A binder for this site on a PadR family DNA-binding transcriptional regulator must satisfy two kinds of chemistry at once. The target's helices expose tyrosine, threonine and proline, which offer surface for packing, while arginines on the adjoining helix and strands create a positively charged flank. Covering the first kind of surface means taking water away from polar groups close by, and those groups then need new partners.

The target has this sequence: MKAQALHGHLDALLLAVLEGGALHGYAIIEALRVRSEGNLDLPTGTIYPALRRLERAGHVASTWSTVNGRERRTYELTDTGRRALAGERAGWHEFSSTVGRFLDPATPPANPA

The starting design is a helical minibinder of 73 residues: SARREARELLRRAKEEFRGQELSLEEAKALLARIMEEFDALYPGMSDDLADEVFNFFDEMMDRIEELAEEAAQ

Predicted complex (target, then binder):
Amino acid sequence: MKAQALHGHLDALLLAVLEGGALHGYAIIEALRVRSEGNLDLPTGTIYPALRRLERAGHVASTWSTVNGRERRTYELTDTGRRALAGERAGWHEFSSTVGRFLDPATPPANPA
Amino acid sequence: SARREARELLRRAKEEFRGQELSLEEAKALLARIMEEFDALYPGMSDDLADEVFNFFDEMMDRIEELAEEAAQ
Repeated sequence: MKAQALHGHLDALLLAVLEGGALHGYAIIEALRVRSEGNLDLPTGTIYPALRRLERAGHVASTWSTVNGRERRTYELTDTGRRALAGERAGWHEFSSTVGRFLDPATPPANPA
Repeated sequence: SARREARELLRRAKEEFRGQELSLEEAKALLARIMEEFDALYPGMSDDLADEVFNFFDEMMDRIEELAEEAAQ
């Protein structure tokens, strides 16, 4: 899977990574790589501006905190971000279900009533 | 080692960023270069060092956003 082909999906993937709780930026990048089993090895210069864009759009919020003597900026979903993620999942489900009717031989055609 | 290279890169990046007044375009170009260099080193960084690096990225992004707001006025 090529990183350039994922540009339109990056926002949804970032929202999905943050669903489990607030993360520091480096942990977000690592989570993308781990959850994709190495297929999403995106440059920091692509990921970080997307995080800041999501924050400006109100989907993500960030705060500075000091934990064990280290300052960290962590990112988390807002309520608006959770709704945006739900919409992305619904759209993906509809898309993949539609494509599956043609490309998944284990999925029988729907019969008219 | 990747750890030693990353610490030296971070030190130099901080000197470049903090040691002079940068225009909006200079700050954006500096951040882009530094992020690319760290991408090559990231898999070998300790958790503590990665935290320092990404905190610095946040500092630079905050400054770039300030410069962009000033330019829009």

Its second helix lies against the target's Tyr26, Pro43 and Thr44, and its third crosses the target's Tyr48 and meets Arg52, Arg70, Arg72 and Arg73. Every structure and binding effect described here is computed, not measured. Each variant is made from the best design so far, the incumbent, and is judged against it.

The first variant changes binder Asn55 to Tyr. The asparagine, in the third helix, rests against the target's Trp64 and hydrogen-bonds to the backbone of its Glu71. The change is predicted to be strongly deleterious. The model cannot place this binder reliably, so the new contacts are unknown, but a bulky ring may not fit so near the target's strands.

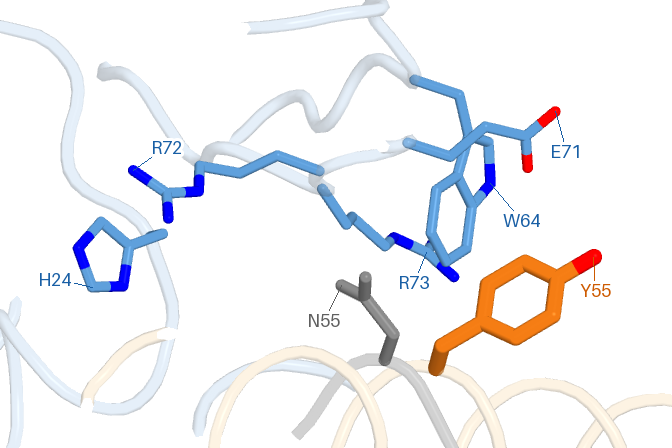
Binder Asn55 to Tyr, with the old side chain gray, the new one orange, and target residues including Trp64 and Glu71 blue. Here and below, any dashes link polar atoms that lie close in one sampled model; only those that persist from model to model count as bonds in the text.

In the second helix, Met35 to His replaces a side chain that lies on the target's Thr44 and Tyr48. This variant is less likely to bind, by the model, and is set aside. No dependable arrangement emerges; plausibly a rigid, polar imidazole covers this patch less well than a flexible, nonpolar chain.

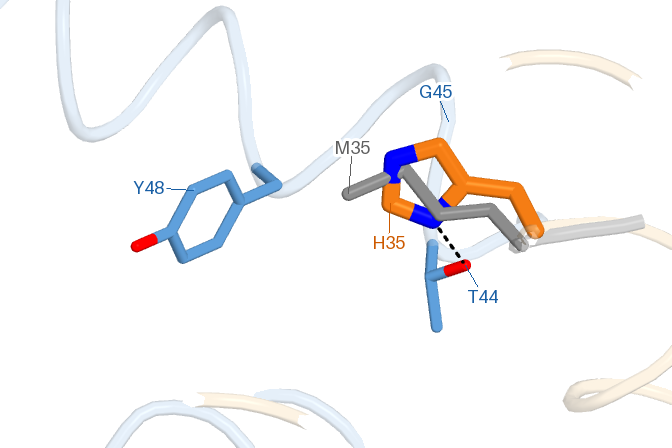
Binder Met35 to His, beside target Thr44, Gly45 and Tyr48.

Binder Asp62 to Lys reverses a third-helix charge that pairs with the target's Arg52 and Arg73. The reversal is expected to reduce affinity. The geometry of the complex is uncertain, although repulsion between the lysine and those arginines is a natural explanation.

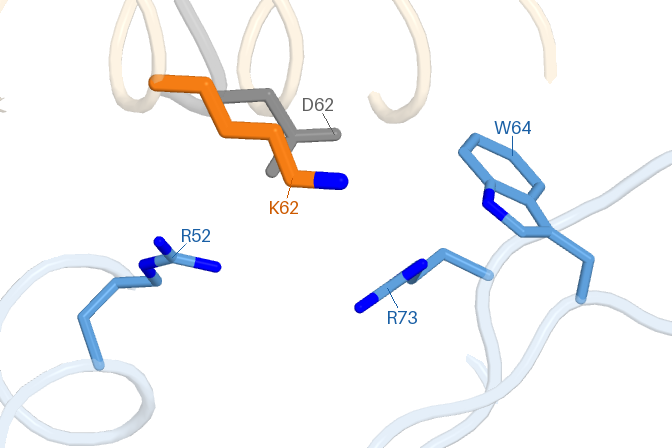
Binder Asp62 to Lys, with target Arg52, Trp64 and Arg73.

Still on the starting design, Asp51 to Tyr replaces a third-helix carboxylate that forms salt bridges with the target's Arg70 and Arg72. The change is computed to be favorable, and the variant becomes the incumbent. The new ring lies against target His24 and Arg72, while binder Asn55 gains a hydrogen bond to that histidine and binder Tyr42 to target Glu30. Burying aromatic surface here may be worth more than ion pairs that compete with water.

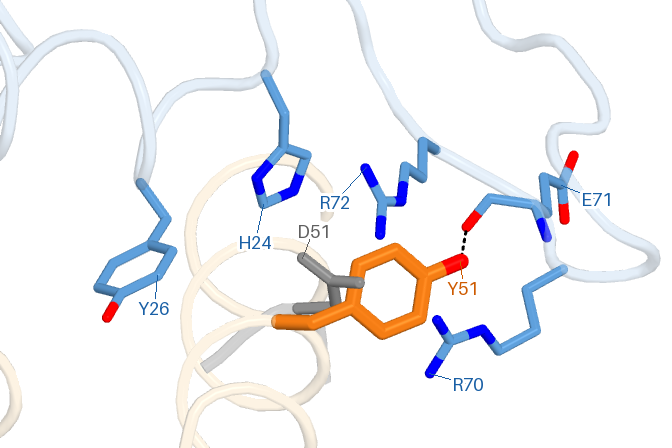
Binder Asp51 to Tyr, among target His24, Arg70 and Arg72.

Phe54 to Ala removes a ring from the binder's third helix that touches the target's Gly25, Tyr26, Ile29, Thr44 and Tyr48. The effect is predicted to be about neutral, and the incumbent stays. Alanine reaches only target Tyr26, and binder Asp58 loses its hydrogen bond to target Tyr48. The contacts do not explain why these losses cost so little.

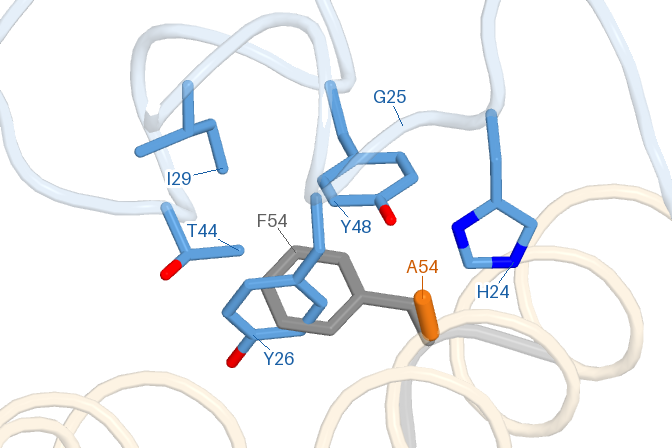
Binder Phe54 to Ala, with target Gly25, Tyr26, Ile29, Thr44 and Tyr48.

One helical turn along, binder Phe57 to His alters a ring that rests on the target's Thr44 and Tyr48. It is expected to hurt badly. The model settles on no trustworthy complex. As with binder Met35, which covers the same target residues, the likely difficulty is a polar group where nonpolar packing is needed.

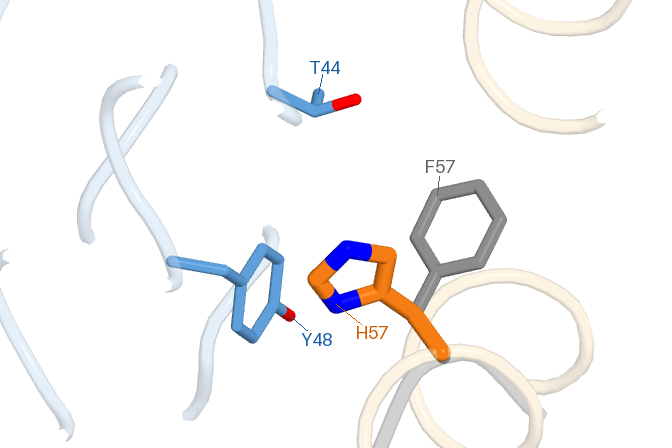
Binder Phe57 to His, next to target Thr44 and Tyr48.

Farther down the third helix, Glu65 to Leu replaces an acid that lies against the target's Arg52 and pairs with its charge. The result is computed to be unfavorable. Leucine only grazes target Arg56, and binder Asp62 loses a hydrogen bond to target Trp64. A salt bridge seems to have been given up with almost no packing in return.

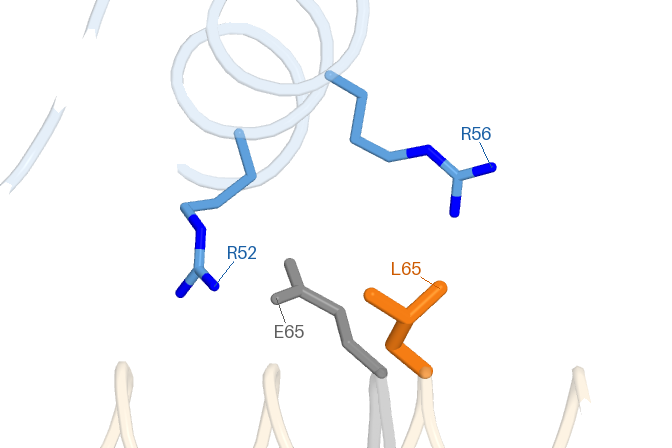
Binder Glu65 to Leu, near target Arg52 and Arg56.

The next variant combines Asp48 to Trp, Asn55 to Asp and Asp58 to Gln in the binder's third helix. Asp48 pairs with target Arg70, and Asn55 hydrogen-bonds to target His24 and the Glu71 backbone. Asp58 bonds to the target's Tyr48 and Tyr75, pairs with its Arg52, and touches its Trp64 and Arg73. Together the changes are expected to reduce affinity. Trp48 merely brushes target Arg70, Asp55 engages target His24 and Arg72, and Gln58 keeps only the contact with target Arg73. The dismantled network at position 58 is a plausible cause, though not an isolated one.

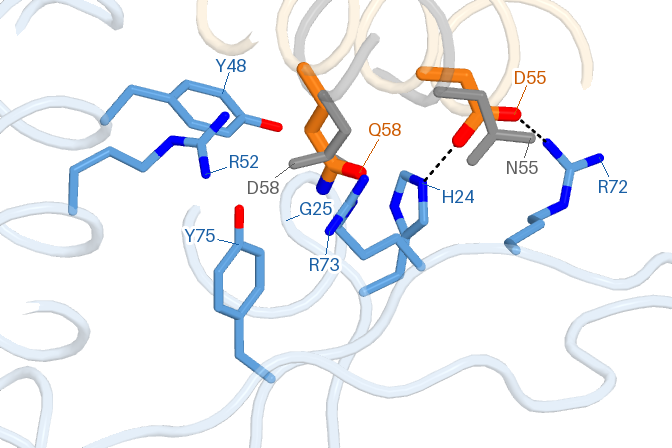
Binder Asp58 to Gln and Asn55 to Asp, with target His24, Tyr48, Arg52, Arg72, Arg73 and Tyr75.

Made alone, binder Asn55 to Asp puts a charge on the side chain that bonds to target His24 and the Glu71 backbone. This is predicted to be beneficial and is carried forward. The aspartate keeps the histidine bond and loses the backbone bond, so direct contacts do not account for the gain; a small anion may simply suit the nearby arginines. The preceding result therefore probably stems from the changes at binder positions 48 or 58.

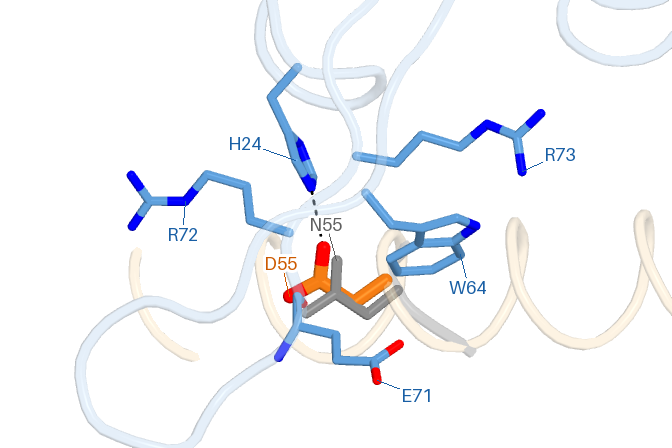
Binder Asn55 to Asp, with target His24, Glu71, Arg72 and Arg73.

On this new incumbent, Phe54 to Ala again removes the ring that spans the target from Gly25 and Tyr26 to Thr44 and Tyr48. Predicted affinity is essentially unchanged, and the phenylalanine stays. Alanine touches only target Tyr26, while binder Asp55 gains contacts with target His24 and the Arg73 backbone. Such adjustments may offset the lost packing.

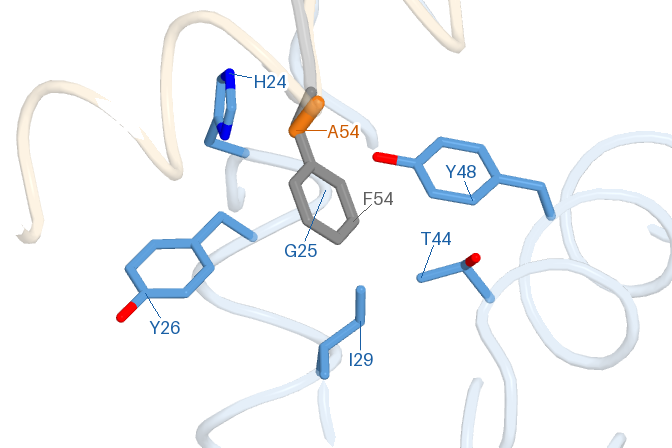
Binder Phe54 to Ala, facing target His24, Tyr26, Ile29 and Tyr48.

Glu52 to Leu, Asp58 to Thr and Glu65 to Thr together replace three of the binder's acids. Glu52 only skims target Arg70, Asp58 holds the target's Tyr48, Arg52 and Tyr75, and Glu65 pairs with its Arg52 and Arg56. By the model, this variant is far less likely to bind. Its placement is unresolved, but withdrawing so much negative charge from an arginine-rich face is a likely reason.

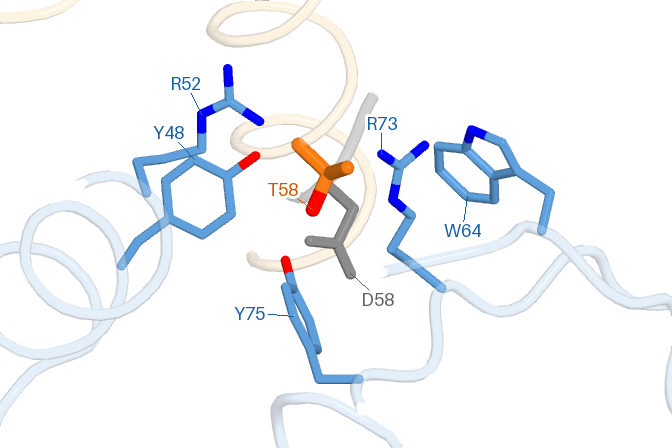
Binder Asp58 to Thr, surrounded by target Tyr48, Arg52, Trp64, Arg73 and Tyr75.

Another variant makes Phe54 to Trp, Phe57 to Pro and Asp58 to Glu, at binder positions that all touch the target's Tyr48. The combination is computed to be highly unfavorable, and it yields no reliable structure of the complex. Proline may disrupt the third helix, and the larger side chains may crowd the interface, but these effects cannot be separated.

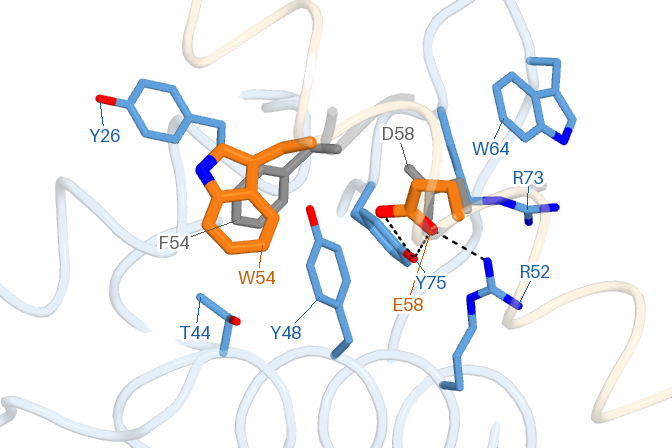
Binder Asp58 to Glu and Phe54 to Trp, with target Tyr26, Tyr48, Arg52 and Tyr75.

Glu5 to Gln, Tyr42 to Arg and Phe57 to Ile place a change in each binder helix. Glu5 has no lasting contact with the target, Tyr42 meets target Tyr26, Glu30 and Arg33, and Phe57 covers target Thr44 and Tyr48. The set is expected to enhance affinity, and all three changes are kept. Arg42 still touches target Tyr26 and forms a salt bridge with target Asp41, despite the like charge of Arg33 nearby. Ile57 retains target Tyr48, and binder Phe38 now reaches target Tyr26. The new ion pair may contribute, while isoleucine, unlike histidine, keeps position 57 nonpolar.

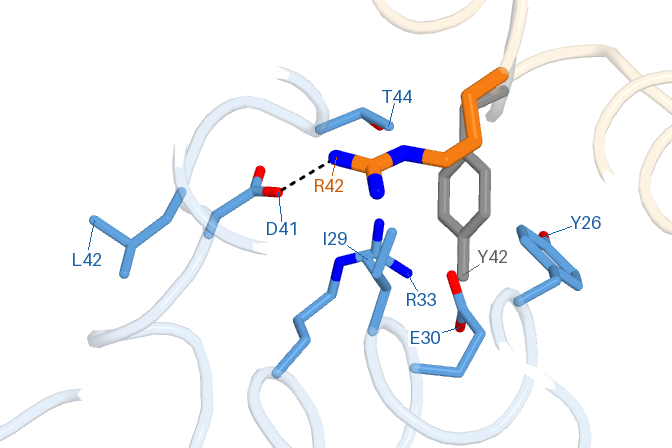
Binder Tyr42 to Arg, among target Tyr26, Glu30, Arg33 and Asp41.

The binder next receives Asp39 to Glu, Tyr51 to Ala and Phe54 to Met. Asp39, in the second helix, touches target Pro43 and hydrogen-bonds to the side chain and backbone of target Thr44. Both rings touch the target's His24 and Tyr26, and Tyr51 also reaches its Val67, Asn68 and Arg72. These changes are expected to hurt. Glu39 preserves the hydrogen bonds and Met54 most of the packing, whereas Ala51 keeps only target Tyr26, and binder Asp55 loses its bond to target His24. Suspicion falls on the missing tyrosine, without proof.

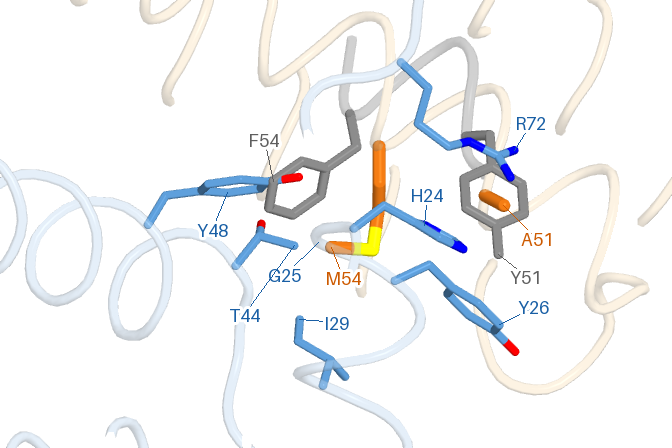
Binder Phe54 to Met and Tyr51 to Ala, with target His24, Tyr26, Tyr48 and Arg72.

Binder Arg42 to Tyr restores the original residue in place of the arginine that pairs with target Asp41. The reversion is predicted to be deleterious. Tyrosine lies against target Tyr26 and Arg33 and hydrogen-bonds to the latter, but the salt bridge is gone and binder Phe38 leaves Tyr26. This isolates a modelled preference for arginine here, probably owing to the charge pair.

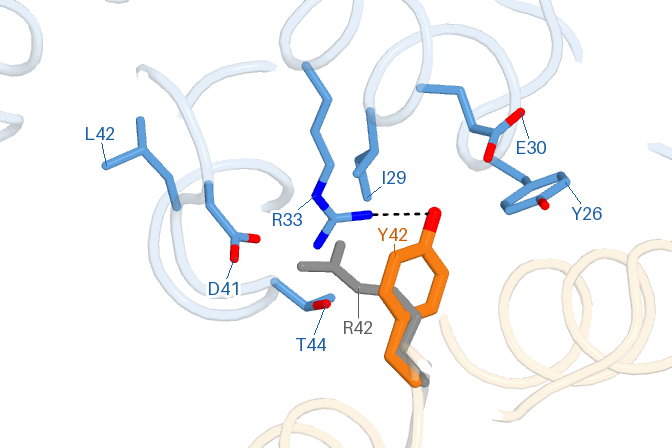
Binder Arg42 to Tyr, with target Tyr26, Arg33 and Asp41.

Asp39 to Leu, Phe54 to Leu and Asp62 to Asn alter, respectively, the binder's hydrogen bonds to target Thr44, its packing around target Tyr26, and its salt bridges to target Arg52 and Arg73. A large reduction in affinity is expected. The model finds no convincing way to seat the binder. Since position 54 tolerates alanine, the lost carboxylates are the likelier cause.

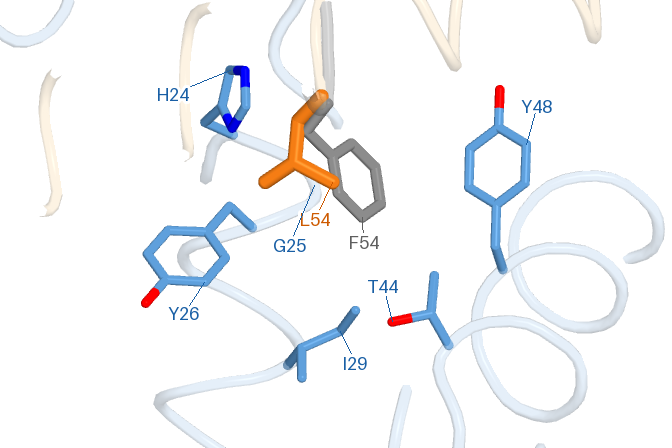
Binder Phe54 to Leu, laid onto the earlier design's pose, with target Tyr26, Ile29, Thr44 and Tyr48.

Within the binder's third helix, Glu52 to Asp accompanies Phe54 to Ala and Phe56 to Leu. Glu52 scarcely reaches target Arg70 and Arg72, Phe54 lies across target His24, Tyr26, Tyr48 and their neighbors, and Phe56 makes no persistent target contact. The variant is more likely to bind, by the model, and replaces the incumbent. Asp52 forms salt bridges with both arginines, Ala54 touches the target only lightly, and Leu56 stays out of the interface. Because alanine alone is about neutral in earlier incumbents, the new bridges are an attractive explanation, though no variant tests them separately.

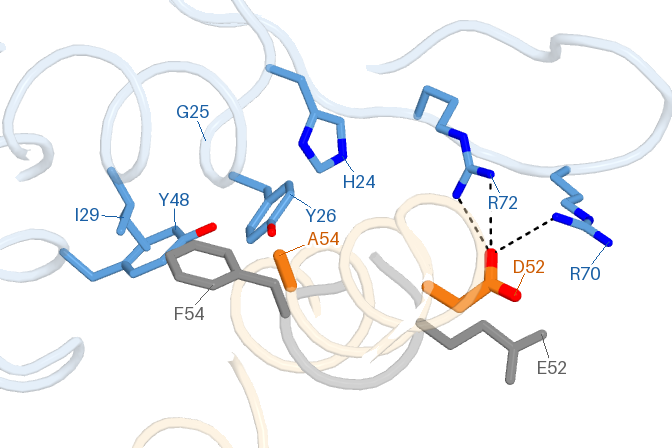
Binder Phe54 to Ala and Glu52 to Asp, with target Tyr26, Tyr48, Arg70 and Arg72.

In the binder's second helix, Phe38 to Ile replaces a ring that now rests on the target's Tyr26 and Thr44. The change is computed to be unfavorable and is not kept. Isoleucine holds no stable contact with the target, although binder Asp47 gains a hydrogen bond to target Tyr26. The shorter, branched side chain presumably cannot span the gap.

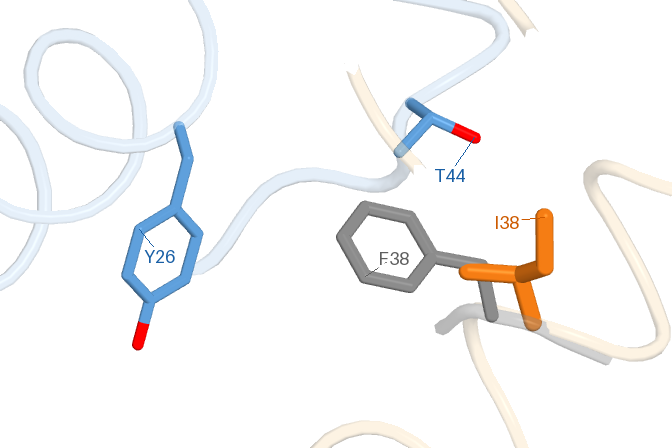
Binder Phe38 to Ile, beside target Tyr26 and Thr44.

The best design overall thus carries Glu5 to Gln, Tyr42 to Arg, Asp51 to Tyr, Glu52 to Asp, Phe54 to Ala, Asn55 to Asp, Phe56 to Leu and Phe57 to Ile. By the model it is far more likely to bind than the starting design, and its interface is predicted with confidence.

Its sequence is: SARRQARELLRRAKEEFRGQELSLEEAKALLARIMEEFDALRPGMSDDLAYDVADLIDEMMDRIEELAEEAAQ

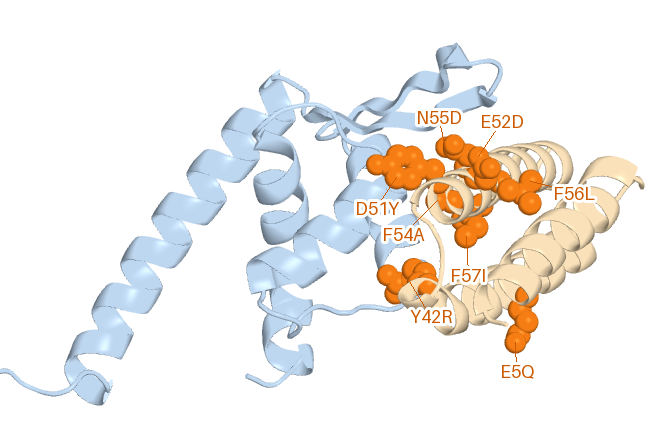
The whole final complex, with the target pale blue, the binder pale orange, and side chains that differ from the start as orange spheres.

The predictions favor a binder with an acidic third helix. Its Asp52 and Asp55 meet the target's Arg70, Arg72 and His24, while its Asp58, Asp62 and Glu65 gather around target Arg52, with Asp58 also bonding to target Tyr75. On the second helix, Asp39 supplies hydrogen bonds to target Thr44, and arginine is preferred to tyrosine at position 42, opposite target Asp41.

Between these polar anchors, the model favors nonpolar side chains at binder positions 35 and 57, which join Met61 over target Tyr48, and aromatic rings at 38 and 51 against target Tyr26. Binder position 54 can be as small as alanine, however extensive its original contacts appear. The predictions argue against histidine over the target's Thr44 and Tyr48, a bulky ring at binder position 55, a positive charge at 62 and removal of the acid at 65. Asp58 is also best retained, since every variant that changes it is predicted to be deleterious, although none changes it alone.